Editing a minibinder against a HicB antitoxin

The target is a type II toxin-antitoxin system HicB family antitoxin from Dehalococcoides mccartyi.

Target sequence: MKDPVMYITLTHKIHKEGRLWVGICEELGTSAYGRTVDEVEEQLTEAVCLHLNTLEDVQESERFFKENNIVLHHIKPRQEKVSITVDEASDGATFFRPYVQSIPVFAGC

Starting binder sequence: MDEKLRLVYELAKRYGNEPLAAFAVGLAKSLRRGEDERAEREFRRLFEAQARRSYRSPSSFEELVRRIRRILS

Co-folded model of the target and the binder:
Amino acid sequence: MKDPVMYITLTHKIHKEGRLWVGICEELGTSAYGRTVDEVEEQLTEAVCLHLNTLEDVQESERFFKENNIVLHHIKPRQEKVSITVDEASDGATFFRPYVQSIPVFAGC
Amino acid sequence: MDEKLRLVYELAKRYGNEPLAAFAVGLAKSLRRGEDERAEREFRRLFEAQARRSYRSPSSFEELVRRIRRILS
Repeated sequence: MKDPVMYITLTHKIHKEGRLWVGICEELGTSAYGRTVDEVEEQLTEAVCLHLNTLEDVQESERFFKENNIVLHHIKPRQEKVSITVDEASDGATFFRPYVQSIPVFAGC
Repeated sequence: MDEKLRLVYELAKRYGNEPLAAFAVGLAKSLRRGEDERAEREFRRLFEAQARRSYRSPSSFEELVRRIRRILS
């Protein structure tokens, strides 16, 4: 019998700074950079997975989610979309990519 | 929970950068297993990404490694 799977919503913001693309998971604060949007997304996805798994390993997930106002859902939330160009024209586009992430990570992955 | 990994987490939290604290624990686990080359490849880039966004990060990846090894020893 496994613990119930919970869900959180994550947003990856990807934008260009100089000749590099920079990604931030807004809810977790996790960052990555790369030469292309695809590279940043790959790096950011791996970094987020490591971040969440580590929080579980050190038993800090509940504290972290509470302190950062991260809502855990019992039912998979409807995934928001869209990647849109937002506000300032920072040398191109800013992408916002939504994710629904299962908790614990290994339960859904 | 392993108390040394908890100390690594608490040390790294003092930099005011939660992702860095998580990555420091991952780095510590690799170093404890003697996986030094893997630790370098996987965690240097992650450290650099987080450190760009923090005023209080360690001065270098090498300094972070030294502090972690001190805790693990």

Every structure and binding outcome here comes from computation, not experiment.

1. The first design applies Lys13Gln+Ala49Leu to the starting binder, which is the initial parent sequence. Binder Lys13 sits near the like-charged target Arg63, and Ala49 rests against target Ser31, Ala32 and Tyr33. The predicted binding outlook is negative. Gln13 removes the charge pairing, but Leu49 keeps only the Tyr33 contact, and binder Glu18 loses its salt bridge to Arg63. Leucine may be too bulky to lie close to this target strand, though either edit could be responsible.

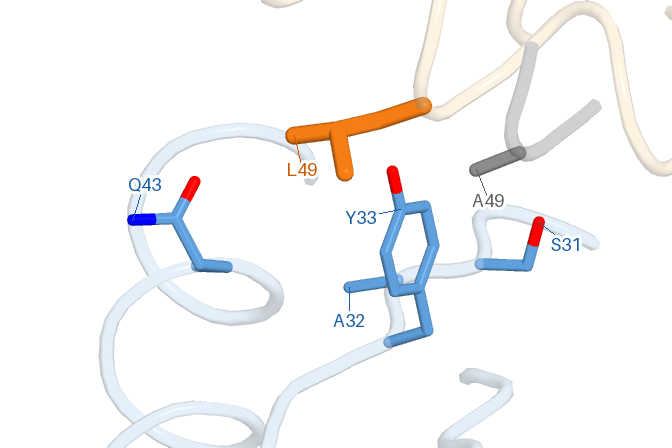
Ala49Leu beside target Ser31, Ala32, Tyr33 and Gln43, with the old side chain gray, the new one orange and target residues blue. Each close-up shows one of several predicted models, with close polar atoms joined by dashes; the text counts only contacts that most of the models share.

2. Phe23Asp+Phe43Val replaces two aromatic residues: Phe23 lies against target Thr30, Ala47 and Leu50, and Phe43 against Leu50. The variant's predicted engagement with the target fades sharply. Neither replacement keeps a steady contact, and binder Arg45 loses its hold on target Tyr33 and Glu39. A carboxylate and a short valine are probably poor cover for this largely nonpolar patch.

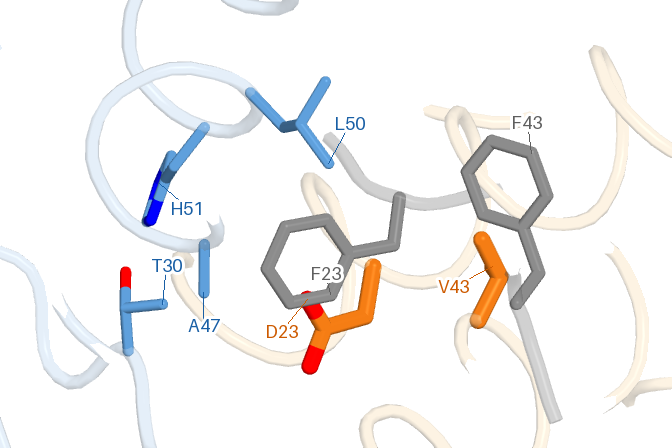
Phe23Asp+Phe43Val with target Thr30, Ala47, Leu50 and His51.

3. In Tyr9Arg+Ala22Ser, the outgoing Tyr9 covers target Leu55, Val58 and Glu60 and hydrogen-bonds to Arg63, while Ala22 touches target His51 and Thr54. Compared with the parent sequence, this design is predicted to bind far worse. No reliable placement on the target emerges, so there are no new contacts to read. Trading a ring for a positive charge near Arg63 is a plausible cause.

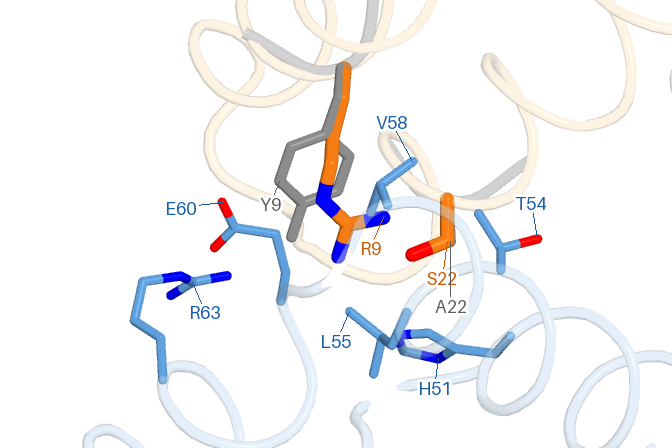
Tyr9Arg+Ala22Ser laid onto the earlier design's pose, with target His51, Thr54, Leu55, Val58, Glu60 and Arg63.

4. Phe23Leu changes only the helix 2 residue that meets target Thr30, Ala47 and Leu50. Its computed binding outlook is positive, and it becomes the parent sequence. Leu23 merely grazes Leu50, but binder Tyr9 now reaches target Thr54 and binder Arg52 reaches Tyr33. The contacts at position 23 do not explain the gain; perhaps a smaller nonpolar side chain lets the helices settle more comfortably.

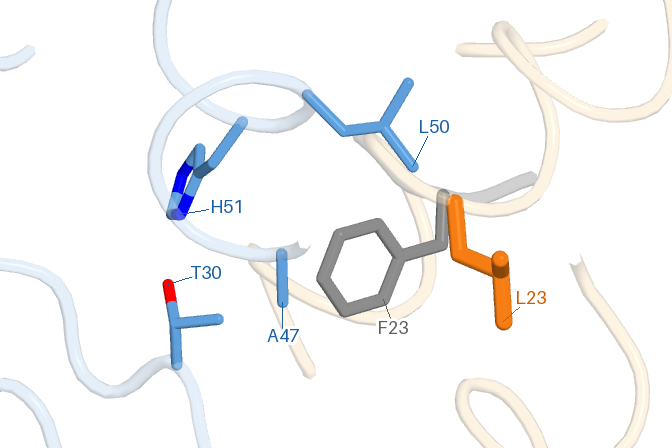
Phe23Leu with target Thr30, Ala47, Leu50 and His51.

5. Leu5Gly+Val25Trp edits Leu5, which brushes target Val58, and Val25, which rests on target Thr54. Modelled engagement with the target weakens. Trp25 spreads across Thr54, Asp57 and Val58, but Gly5 makes no steady contact, and binder Met1, Arg6 and Tyr9 each lose an interaction. Glycine may loosen helix 1, or the large indole may push it aside.

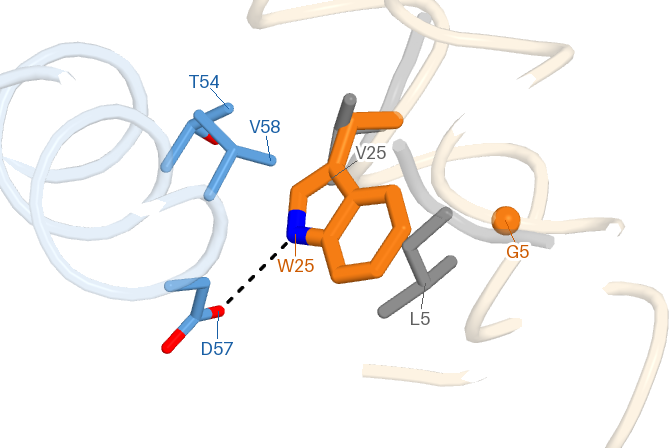
Leu5Gly+Val25Trp with target Thr54, Asp57 and Val58.

6. Glu42Arg+Gln50Asp alters helix 3, where Glu42 has no steady partner and Gln50 lies against target Ser31 and hydrogen-bonds to it. Against the parent sequence, predicted binding is better, and both edits are carried forward. Arg42 forms a salt bridge with target Glu46, whereas Asp50 hardly reaches Ser31. The charge reversal beside an acidic target residue is the likelier source of the gain, though it is not tested alone.

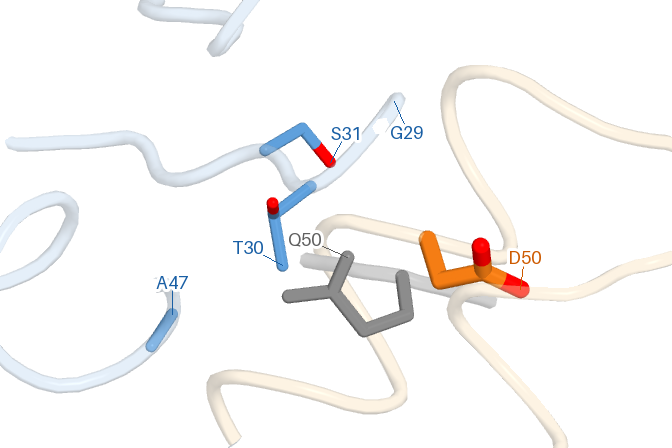
Gln50Asp with target Gly29, Thr30, Ser31 and Ala47.

7. Glu18Asp shortens a side chain that forms a salt bridge with target Arg63 and leans on Phe64. The predicted outlook for binding is negative, so Glu18 stays. Asp18 keeps both interactions but also lies near the like-charged target Glu67. That repulsion may cost something in this setting, although the otherwise similar contacts offer little explanation.

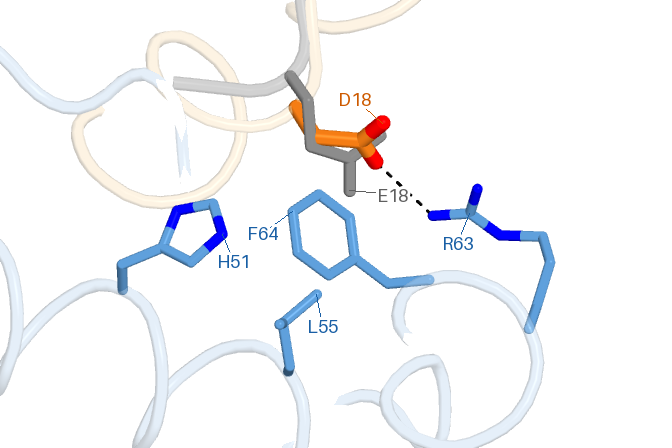
Glu18Asp with target His51, Leu55, Arg63 and Phe64.

8. Leu5Ile+Tyr9Phe+Glu48His changes three contacts: Leu5 skims target Val58, Tyr9 covers Leu55, Val58 and Glu60 while bonding to Arg63, and Glu48 hydrogen-bonds to target Tyr33. The variant's engagement is expected to fade. Phe9 lies on Thr54, Val58 and Glu60 but has no hydroxyl for Arg63, and neither Ile5 nor His48 holds a steady contact. Binder Arg45 also lets go of the Tyr33 backbone and Glu39, pairing with target Glu46 instead. These losses may add up, but no single edit can be blamed.

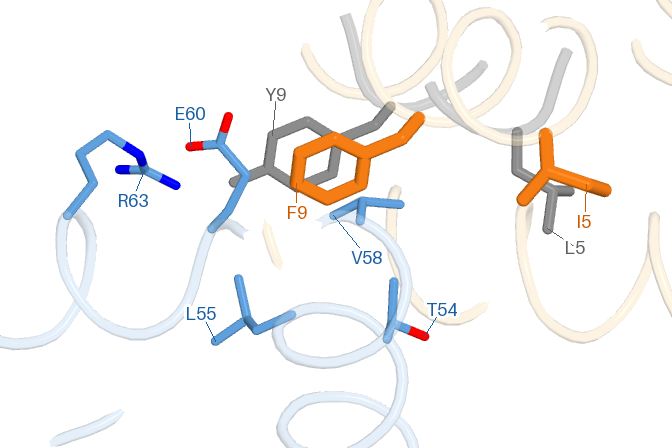
Leu5Ile+Tyr9Phe with target Thr54, Leu55, Val58, Glu60 and Arg63.

9. Glu18Asp+Leu27Phe edits the partner of target Arg63 and Phe64 together with Leu27, which has no steady target contact. Measured against the parent sequence in the model, binding is far worse. Asp18 behaves as in design 7, and Phe27 gains no contact, while binder Met1 and Arg45 lose interactions. Because the drop exceeds that of Glu18Asp alone, Phe27 seems to add harm, possibly by disturbing the binder's own packing.

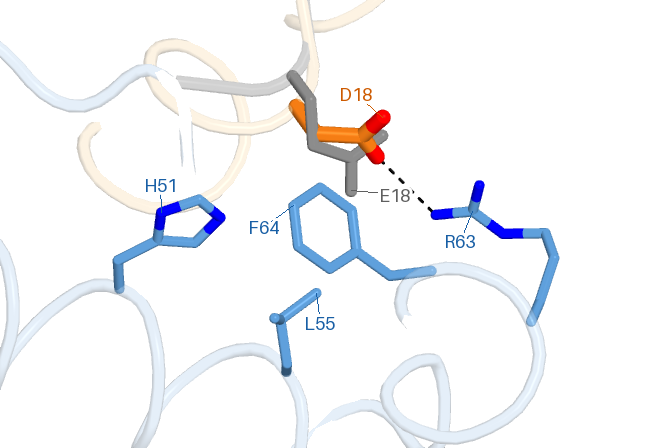
Glu18Asp with target His51, Leu55, Arg63 and Phe64.

10. Tyr9Arg+Lys13Asp+Ala21Tyr replaces the ring over target Leu55, Val58 and Glu60, the lysine near target Arg63, and an alanine that just reaches target Thr54. The computed binding outlook is strongly negative. The model finds no dependable pose. Both designs carrying Arg9 end this way, which casts suspicion on that edit, although a bulky Tyr21 could also obstruct the interface.

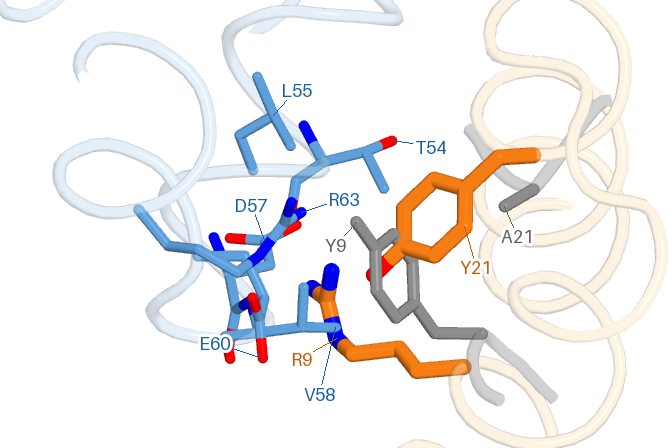
Tyr9Arg+Ala21Tyr laid onto the earlier design's pose, with target Thr54, Leu55, Asp57, Val58, Glu60 and Arg63.

11. In Leu5Phe+Glu18Arg+Arg42Gly, the outgoing Leu5 brushes target Val58, Glu18 pairs with target Arg63, and Arg42 pairs with target Glu46. Predicted engagement falls steeply. The binder's position is too uncertain to assign contacts. The edits remove both salt-bridging side chains, put a positive charge where it would face Arg63 and introduce glycine into a helix, any of which could contribute.

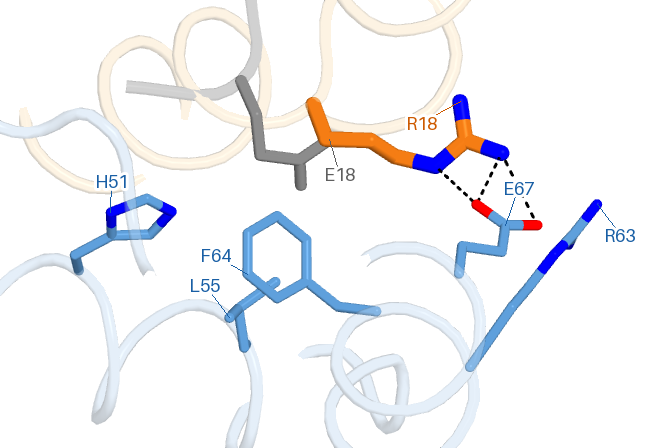
Glu18Arg with target His51, Leu55, Arg63, Phe64 and Glu67.

12. Arg53Lys edits a helix 3 residue that only lightly touches target Glu17, Val22 and Ser31. Its predicted binding is judged equivalent to that of the parent sequence, which is retained. Lys53 forms a salt bridge with Glu17. An ion pair at the rim may gain little over the interactions with water that it replaces.

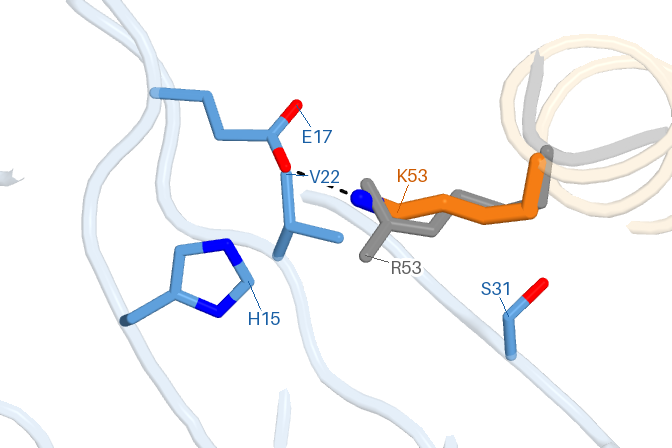
Arg53Lys with target His15, Glu17, Val22 and Ser31.

13. Glu18Asp+Ala22Ser+Asp50Gln changes Glu18, the partner of target Arg63 and Phe64; Ala22, which sits on target His51 and Thr54; and Asp50, which grazes target Ser31. The predicted binding outlook is positive, and this design becomes the parent sequence. Asp18 keeps its contacts, Ser22 adds a hydrogen bond to His51, and the restored Gln50 bonds to the backbone of target Gly29 and Ser31 while resting on Thr30. Binder Tyr9 loses its bond to Arg63. Since Glu18Asp alone is unfavorable, the new hydrogen bonds are the likelier benefit. Ser22 is evidently tolerated here, which further implicates Arg9 in design 3.

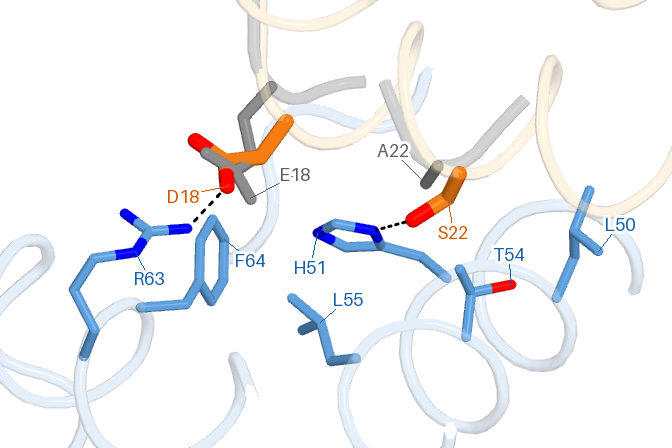
Glu18Asp+Ala22Ser with target Leu50, His51, Thr54, Leu55, Arg63 and Phe64.

14. Ser22Ala+Leu23Tyr edits Ser22, the hydrogen-bond partner of target His51, and Leu23, which now rests on target Leu50. Engagement with the target is predicted to fade greatly. Ala22 keeps its packing but loses the hydrogen bond, and Tyr23 touches Ala47 and Leu50. Earlier parent sequences accommodate Ala22, so tyrosine is the stronger suspect: it restores aromatic bulk and brings a hydroxyl to a mostly nonpolar site.

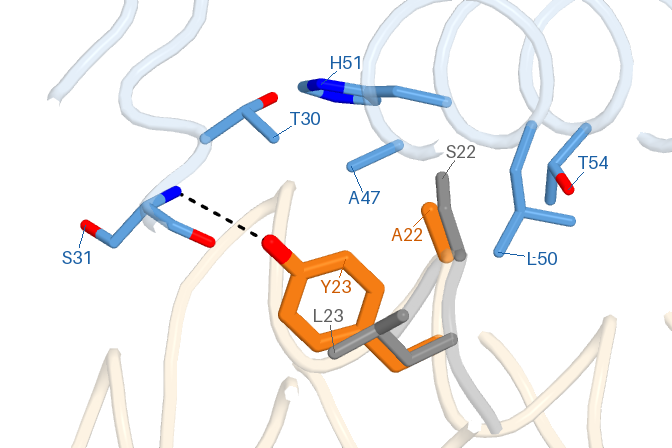
Ser22Ala+Leu23Tyr with target Thr30, Ser31, Ala47, Leu50, His51 and Thr54.

15. In Asn17Arg+Gly26Gln+Arg53Gly, Asn17 has no steady contact, Gly26 skims target Leu50, and Arg53 now lies on target Ile24 and Ser31, hydrogen-bonding to the latter. Computed binding comes out about level with the parent sequence, which stays. Arg17 bonds to the target Gly29 backbone, and Gln26 meets Leu50 and bonds to Thr54. Gly53 makes no steady contact, and binder Leu23 and Gln50 each lose an interaction, so gains and losses may cancel.

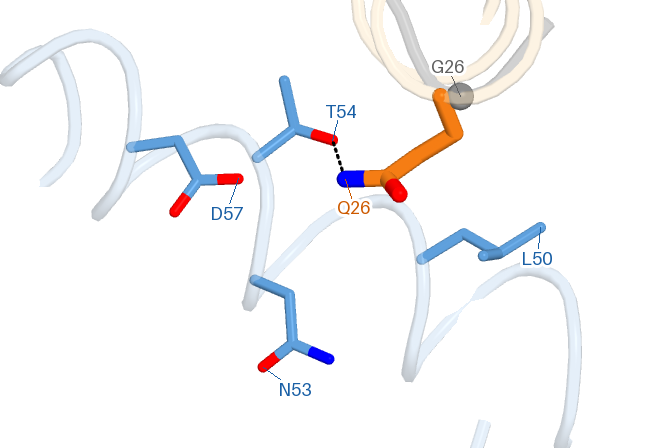
Gly26Gln with target Leu50, Asn53, Thr54 and Asp57.

16. Tyr55Gly+Ser59Glu changes two binder loop residues without steady target contacts. The predicted binding outlook is neutral, and the edits are not kept. Neither new residue engages the target, and although binder Arg45 and Gln50 each lose a packing contact, the loop appears to matter little to the interface.

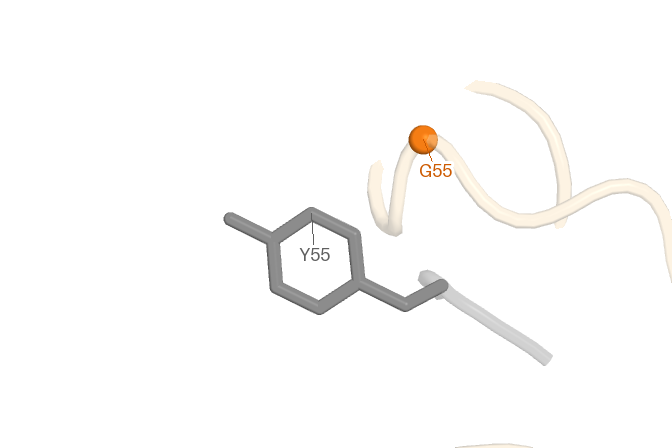
Tyr55Gly with the old binder laid onto the new pose and no target residue close enough to draw.

17. Glu48Ala removes a side chain that hydrogen-bonds to target Tyr33. The variant's modelled engagement remains steady, and the parent sequence stands. Ala48 only grazes Tyr33, so the lost bond seems dispensable, perhaps because water can replace it. This also makes its loss an unlikely main cause of the decline in design 8.

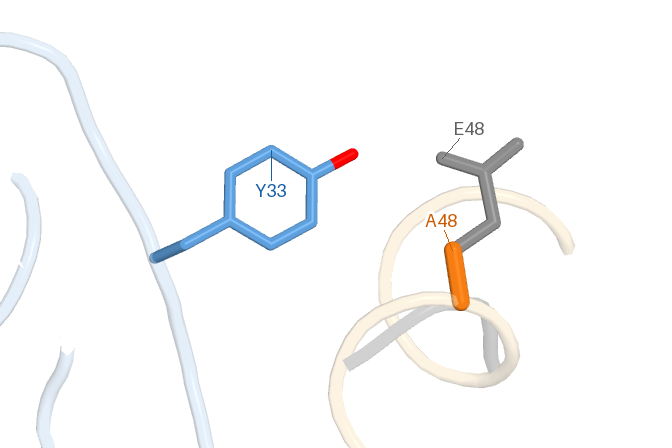
Glu48Ala with target Tyr33.

The best design overall is design 13, which differs from the start by Glu18Asp+Ala22Ser+Phe23Leu+Glu42Arg. It is predicted to bind far better than the starting binder, and its interface is modelled with confidence.

Final binder sequence: MDEKLRLVYELAKRYGNDPLASLAVGLAKSLRRGEDERAERRFRRLFEAQARRSYRSPSSFEELVRRIRRILS

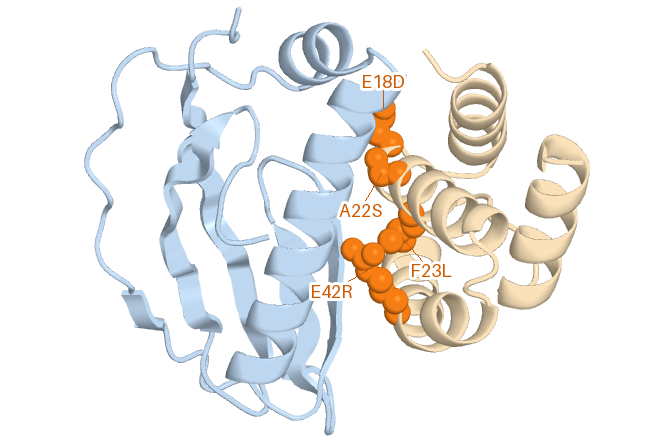
The final complex, with the target pale blue, the binder pale orange and side chains that differ from the start shown as orange spheres.

The predictions favor a binder that covers the target helix from Leu50 to Val58 with modestly sized side chains. Binder position 23 prefers leucine to phenylalanine against target Leu50, and designs with aspartate or tyrosine there fare much worse. Position 22 suits a small residue, with serine able to bond to target His51. Pro19 and Val25 complete this surface, and Tyr9 supplies a ring over target Thr54, Val58 and Glu60.

Around that center, the predictions favor complementary charges: an acid at binder position 18 for target Arg63, and Arg6, Lys29, Arg42, Arg45 and Arg52 for target Glu60, Asp57, Glu46, Glu39 and Glu17, respectively. Along the target strand from Gly29 to Tyr33, the best design places a small Ala49 and a backbone-bonding Gln50. Most of these preferences are inferred from contacts or combined edits. Binder positions 48, 53, 55 and 59 appear tolerant. The changes to avoid, all seen only in combination, are arginine at 9 or 18, added bulk at 25, 27 or 49, and glycine at helical positions 5 and 42.